Student: The target is a RelE/ParE family toxin from a Bacteroidota type II toxin-antitoxin system: MRYKLIIQPEVFEDIQQGIDWYNSRQKGLGKRFFNAVQHEYKTLRVNPGFQVRYDEVKCLPVKKFPYMIHYYINEESKTVVIMGVINTYLNPSIWEKRTGKIN

The starting nanobody is: EVQLLESGGGLVQPGGSLRLSCAASGRSSLLYNMGWFRQAPGKGREFVATIEGFDGNTYYGDSVKGRFTISRDNSKNTAYLQMNSLRAEDTAVYYCAATHVAADDPSDEGEYQYWGQGTQVTVSS

Predicted starting complex, target first:
Amino acid sequence: MRYKLIIQPEVFEDIQQGIDWYNSRQKGLGKRFFNAVQHEYKTLRVNPGFQVRYDEVKCLPVKKFPYMIHYYINEESKTVVIMGVINTYLNPSIWEKRTGKIN
Amino acid sequence: EVQLLESGGGLVQPGGSLRLSCAASGRSSLLYNMGWFRQAPGKGREFVATIEGFDGNTYYGDSVKGRFTISRDNSKNTAYLQMNSLRAEDTAVYYCAATHVAADDPSDEGEYQYWGQGTQVTVSS
Repeated sequence: MRYKLIIQPEVFEDIQQGIDWYNSRQKGLGKRFFNAVQHEYKTLRVNPGFQVRYDEVKCLPVKKFPYMIHYYINEESKTVVIMGVINTYLNPSIWEKRTGKIN
Repeated sequence: EVQLLESGGGLVQPGGSLRLSCAASGRSSLLYNMGWFRQAPGKGREFVATIEGFDGNTYYGDSVKGRFTISRDNSKNTAYLQMNSLRAEDTAVYYCAATHVAADDPSDEGEYQYWGQGTQVTVSS
């Protein structure tokens, strides 16, 4: 394990909303969505990329779902901070509010 | 936050059985791994067992394999540890542990975000 993940409280709401939405569309689809997010967490623990700027917010697509994981890397503590799991088409402004550094 | 509450510990004779429960409350519906570690007096924590929330995959420490069975009821956010053929060396405080992020190494206590206060299991004649 190279990086620890810290999940911001708002992210649990993001994930639950996604689970509920997909379950309303098809039984079991929320479980597949949650598994997809977990798969991307594994990638971030091993290879989250490179922090070019201290204030850079990075994104990782959730495979097969129109969601992005928003995160940044704290290199001093070897920590990846998950800031959002956000539908790319429905809530573009929500991640701007959370990061506070969107240009 | 998640709170974990263990129950089912106690005193049992060698060869006996106990069933531990770990009830999770709070944001427990998003827990991925739930499991147990144990700590005997004067020793470090030892991995006992863990179960994944979706695929039901289970992992056991070598010292308990074949004797202990972990299971999970996701509707109650509760994990169970059935301990059979108990031995004196099973005497320990058993801690429930859980995490929202799938454990890469389920035997590594550093993978787990939340911990219960423990329940004592004593195997004695």

How does it sit?

Tutor: Against a mostly helical surface. Numbering sequentially along each chain, CDR1 puts R27 and L30 against target F12, and Y32 against target Q38. F54 in CDR2 covers target K31, F34 and N35. In CDR3, V101 meets target L5, I7 and Y41, the H100 and A102 backbones hydrogen-bond to target Q38, and E111 pairs with target R45. All structures and outcomes here are computed, without experimental confirmation.

Student: What does the first round, F54M+V101I, do?

Tutor: It is predicted to bind better and becomes the current lead. I101 keeps target L5, I7 and Y41, perhaps filling that hydrophobic patch more fully. M54 keeps target K31 and F34 but leaves N35. Binder D55 gains a salt bridge to target K31, and A102 settles against target Q38. Neither mutation can be credited alone.

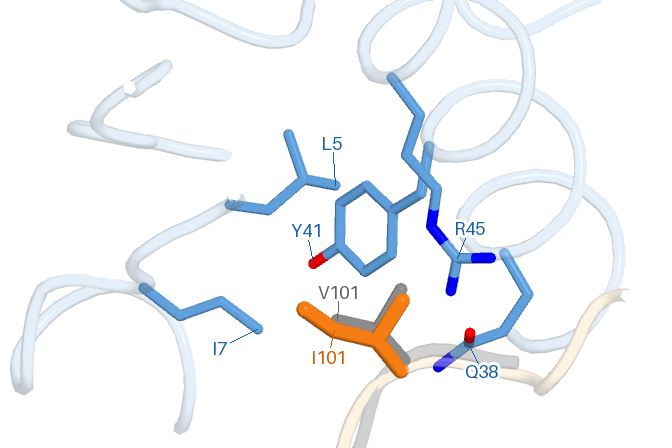
V101I beside target L5, I7 and Y41, with the old side chain gray, the new one orange and target residues blue. Only one of the repeated predictions is pictured each time, with dashes for its possible hydrogen bonds; only those that persist from model to model count as bonds in the text.

Student: And R27L+D104A?

Tutor: Computed binding goes down sharply. In the lead, R27 rests on target F12, and D104 in CDR3 forms salt bridges with target R2 and R45. The variant cannot be placed reliably, but losing that negative charge is a plausible cause.

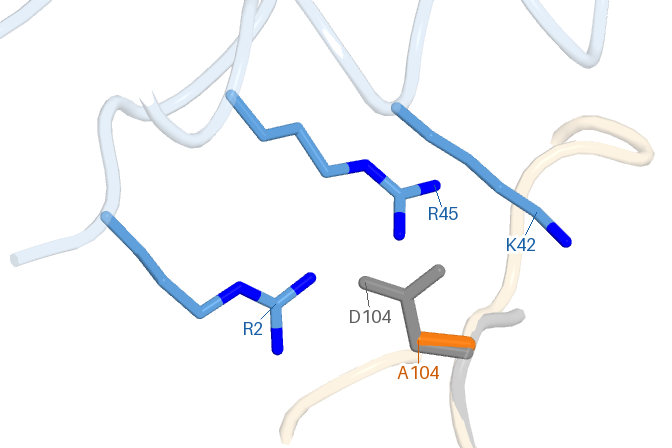
D104A, overlaid on the earlier pose, near target R2, K42 and R45.

Student: What about L30W+D55Y+E111A?

Tutor: It is strongly disfavored by the calculation, and its position is uncertain. The mutations remove acids that pair with target K31, R2 and R45, while tryptophan may be too bulky where L30 meets target F12 and I15.

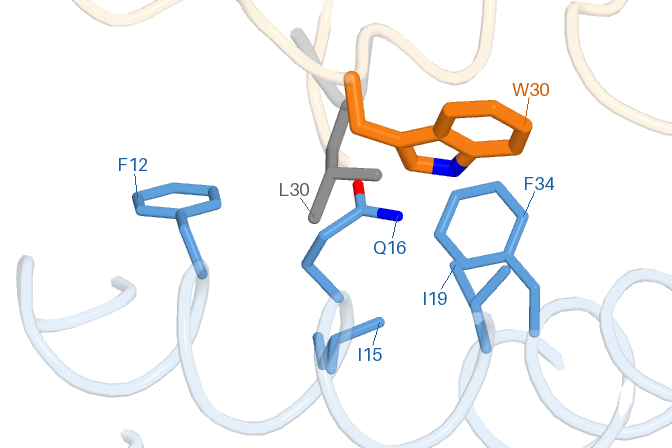
L30W, overlaid on the earlier pose, near target F12, I15 and F34.

Student: How does R27L+Y32F fare?

Tutor: It is predicted to bind worse, with no dependable structure. Phenylalanine keeps the ring that lies against target F34 and Q38, so the missing hydroxyl or the loss of arginine beside target F12 may be responsible.

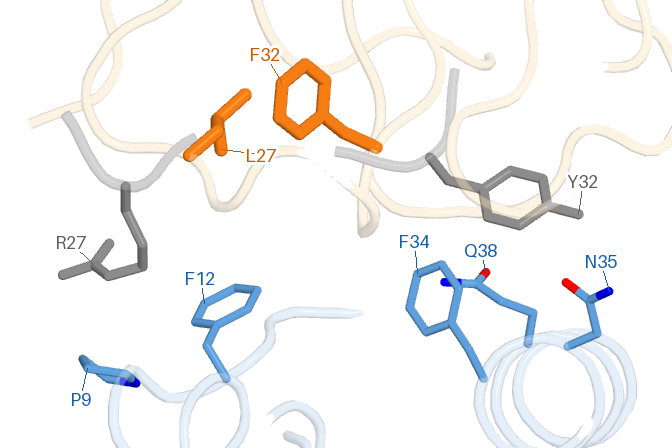
R27L+Y32F, overlaid on the earlier pose, near target F12, F34 and Q38.

Student: And Y32N+D104Q?

Tutor: That pair is inferior by the score. The smaller N32 reaches target Q38 but loses F34. Neutral Q104 still touches target R45, but the salt bridges are gone. Either loss could matter.

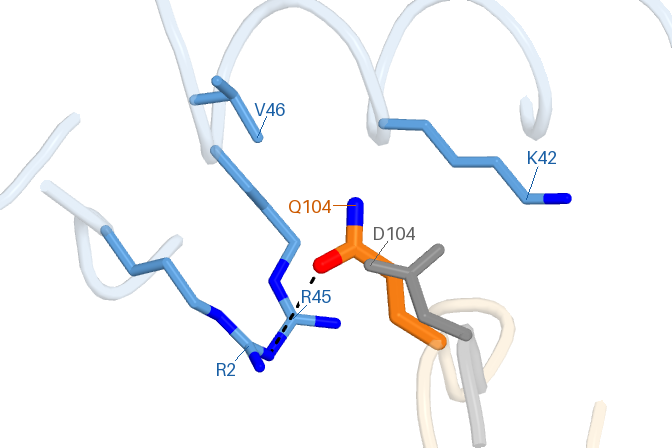
D104Q beside target R2, K42 and R45.

Student: What happens with L30F+Y32W?

Tutor: It is predicted to be very harmful. Both CDR1 side chains grow, possibly crowding target F12, I15, F34 and Q38, though the model is too uncertain to show new contacts.

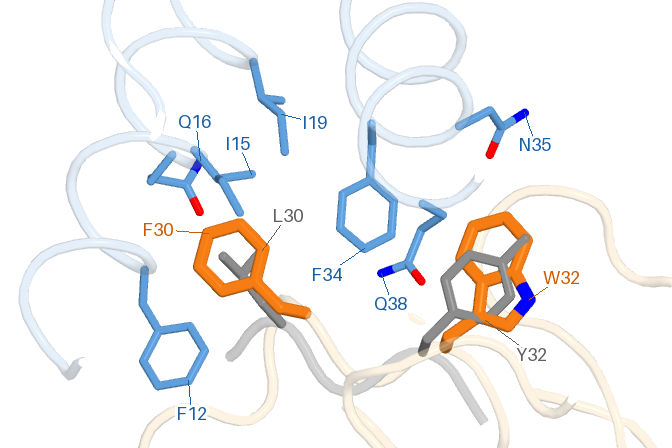
L30F+Y32W beside target F12, I15, F34 and Q38.

Student: And S29G+A103P?

Tutor: Computed binding goes up, and both are carried forward. G29 grazes target F12, while P103 gives up a faint contact with target R45. Binder R27 trades target F12 for a salt bridge to E13, and L30 leaves target F12 and I15. These contacts don't clearly explain the gain; proline may stiffen CDR3.

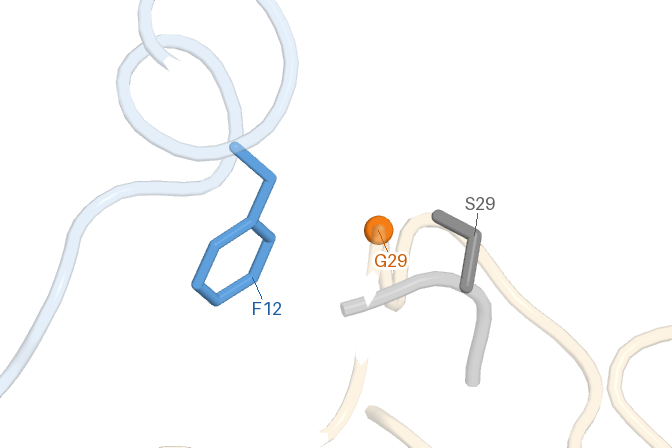
S29G beside target F12.

Student: What does G29S+A102V do?

Tutor: It is favored by the calculation and becomes the current lead. V102 keeps its backbone hydrogen bond to target Q38, adds one to R45, and reaches K42, whose long hydrocarbon stem may suit valine. The restored S29 brushes target Q16. Binder R27 and L30 return to target F12, and I101 gains contact with target I7, while the E13 bridge and an M54 contact with target I19 disappear.

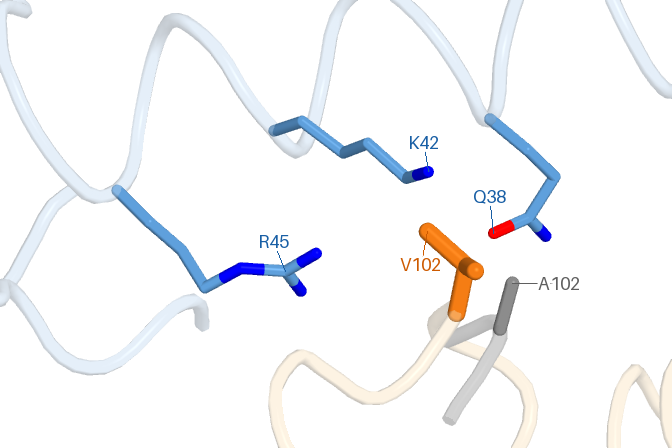
A102V beside target Q38, K42 and R45.

Student: How about T99V+H100Y?

Tutor: It is predicted to bind much worse. In the lead's CDR3, T99 has no lasting target contact, while H100 meets target F12 and Q38. Without a trustworthy placement of the variant, the cause stays unclear.

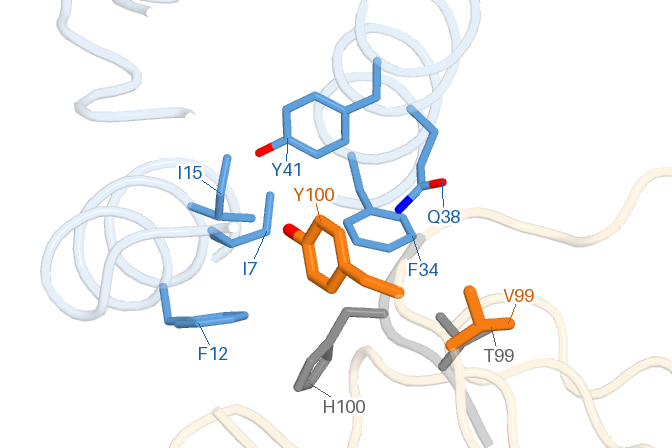
T99V+H100Y near target I7, F12 and Q38.

Student: And M54F+H100Y?

Tutor: This is inferior by the score. Y100 preserves histidine's contacts, and F54 still covers target K31 and F34, adding a backbone hydrogen bond to K31. Binder E111 loses its salt bridge to target R2, so the cost may be indirect.

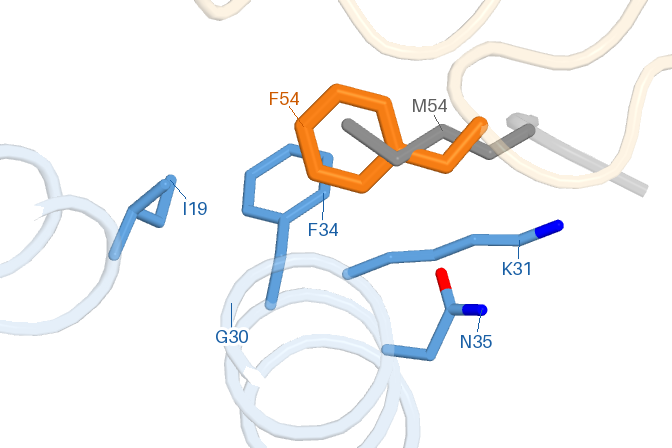
M54F beside target K31, F34 and N35.

Student: What about M54F+Q113A?

Tutor: Computed binding drops steeply. This time F54 leaves target K31 and F34 and only skims N35, and binder D104 loses its bridge to target R45. Position 113 in CDR3 has no stable contact either way. Together, these rounds suggest that flexible methionine fits position 54 better.

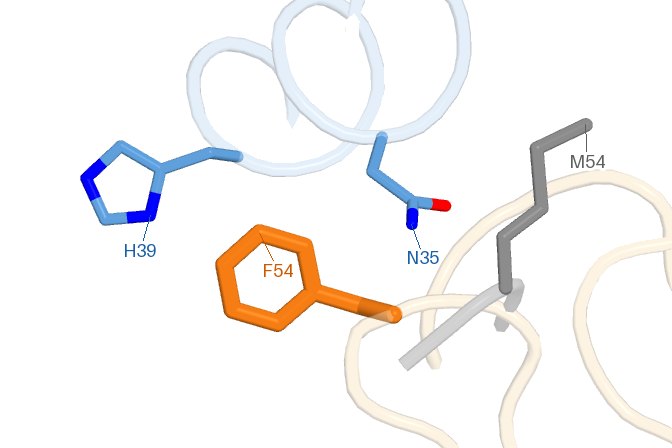
M54F near target N35 and H39, with the earlier binder overlaid on the new pose.

Student: And G53L+H100Y+Q113A?

Tutor: It is superior by the score, so all three join the current lead. Like histidine, Y100 lies against target F12 and hydrogen-bonds to Q38 through its backbone. Positions 53, in CDR2, and 113 make no persistent target contact before or after, leaving the gain unexplained. H100Y and Q113A both appear in losing combinations, so their effects may depend on the accompanying mutations.

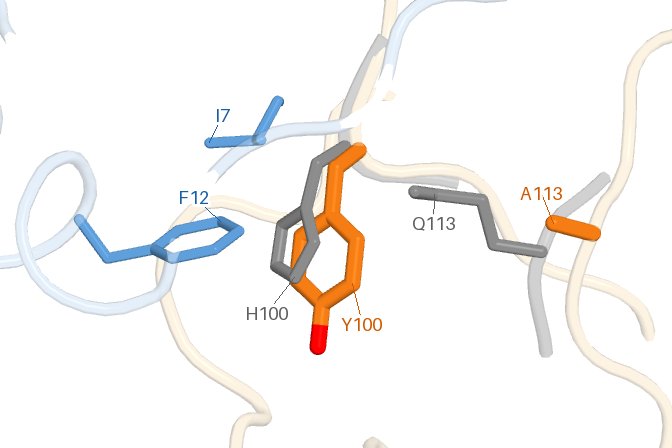
H100Y+Q113A with target I7 and F12.

Student: What comes of Y100H+I101V?

Tutor: The double reversion is predicted to be harmful, although both positions keep the same partners. The larger side chains may cover target F12 and the L5, I7 and Y41 patch more completely, but their shares cannot be separated.

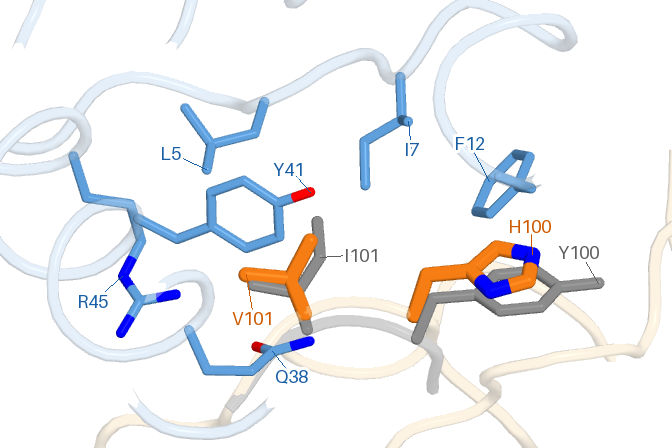
Y100H+I101V beside target L5, I7, F12 and Y41.

Student: And L30I+D55W?

Tutor: The calculation strongly disfavors it and settles on no clear arrangement. Isoleucine branches closer to the backbone and may fit target F12, I15 and F34 less well than leucine. Tryptophan also replaces the small acid that hydrogen-bonds to target N35.

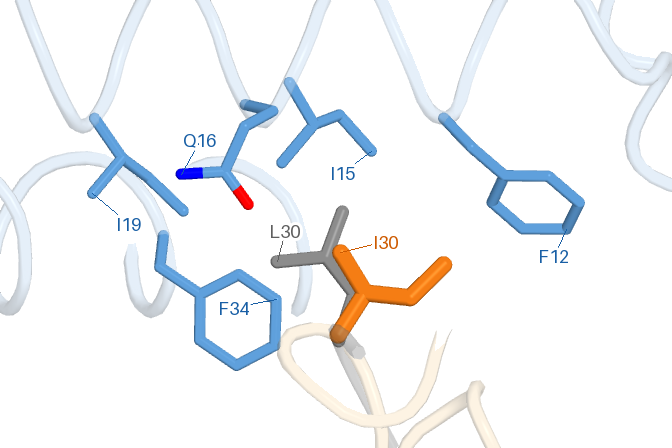
L30I beside target F12, I15 and F34.

Student: How does R27V+Y32D do?

Tutor: It is predicted to bind far worse, and its contacts are unresolved. Valine probably lacks arginine's reach to target P9 and F12, and aspartate would put a charge where a ring meets hydrophobic target F34.

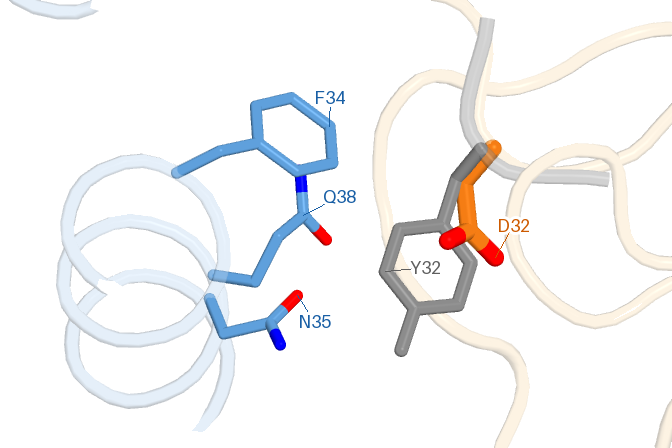
Y32D beside target F34, N35 and Q38.

Student: What about L30I+Y32L?

Tutor: It is far inferior by the score, with no reliable placement. Both replacements are hydrophobic, which suggests that the surface around target F12, I15 and F34 also needs a particular shape.

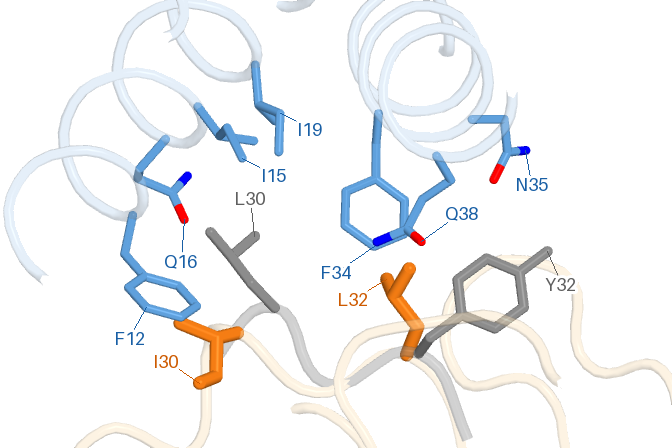
L30I+Y32L, overlaid on the earlier pose, near target F12, I15, F34 and Q38.

Student: And R27Q+L30F+D104L?

Tutor: Computed binding falls a long way. Q27 keeps target F12 but loses P9, and F30 exchanges target F34 for Q16. L104 touches target R2, K42, R45 and V46 but cannot form salt bridges. Even with binder E111 gaining a bridge to target R45, the new contacts apparently do not make up for the old.

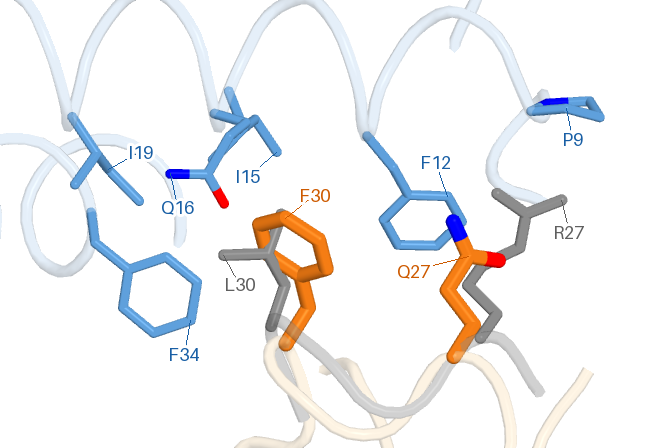
R27Q+L30F beside target P9, F12, Q16 and F34.

Student: Which design is best overall?

Tutor: The lead from round twelve, predicted to bind far better than the start, with a confidently modelled interface. It carries G53L+F54M+H100Y+V101I+A102V+A103P+Q113A: EVQLLESGGGLVQPGGSLRLSCAASGRSSLLYNMGWFRQAPGKGREFVATIELMDGNTYYGDSVKGRFTISRDNSKNTAYLQMNSLRAEDTAVYYCAATYIVPDDPSDEGEYAYWGQGTQVTVSS

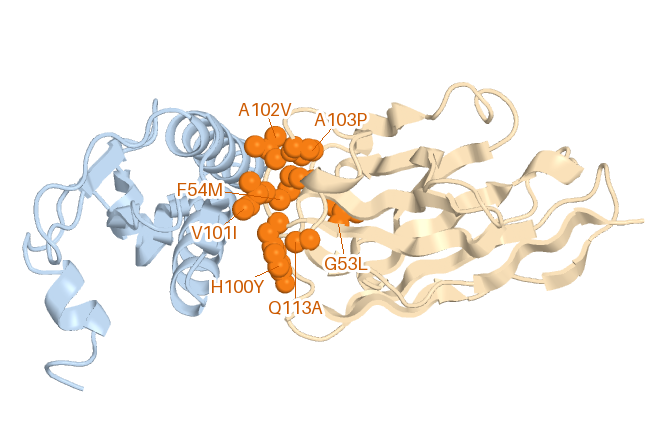
The final complex, with the target pale blue, the binder pale orange and side chains that differ from the start as orange spheres.

Student: So what does this target want from a binder?

Tutor: The predictions favor closely fitted hydrophobic contacts alongside acidic residues, though every mutation is judged in combination. In CDR3, that means aromatic Y100 against target F12, branched I101 against target L5, I7 and Y41, and V102 by target K42, with backbone hydrogen bonds to target Q38 and R45. Acids at binder 104 and 111 complement the target's R2 and R45 patch.

In CDR2, they favor flexible M54 over target K31 and F34, and small, polar D55 by target N35. In CDR1, they favor keeping long R27, aliphatic L30 and aromatic Y32 around target F12 and F34. Every round that alters that trio or removes an interface acid lowers computed binding, so those are the changes to avoid, even when a substitution looks conservative.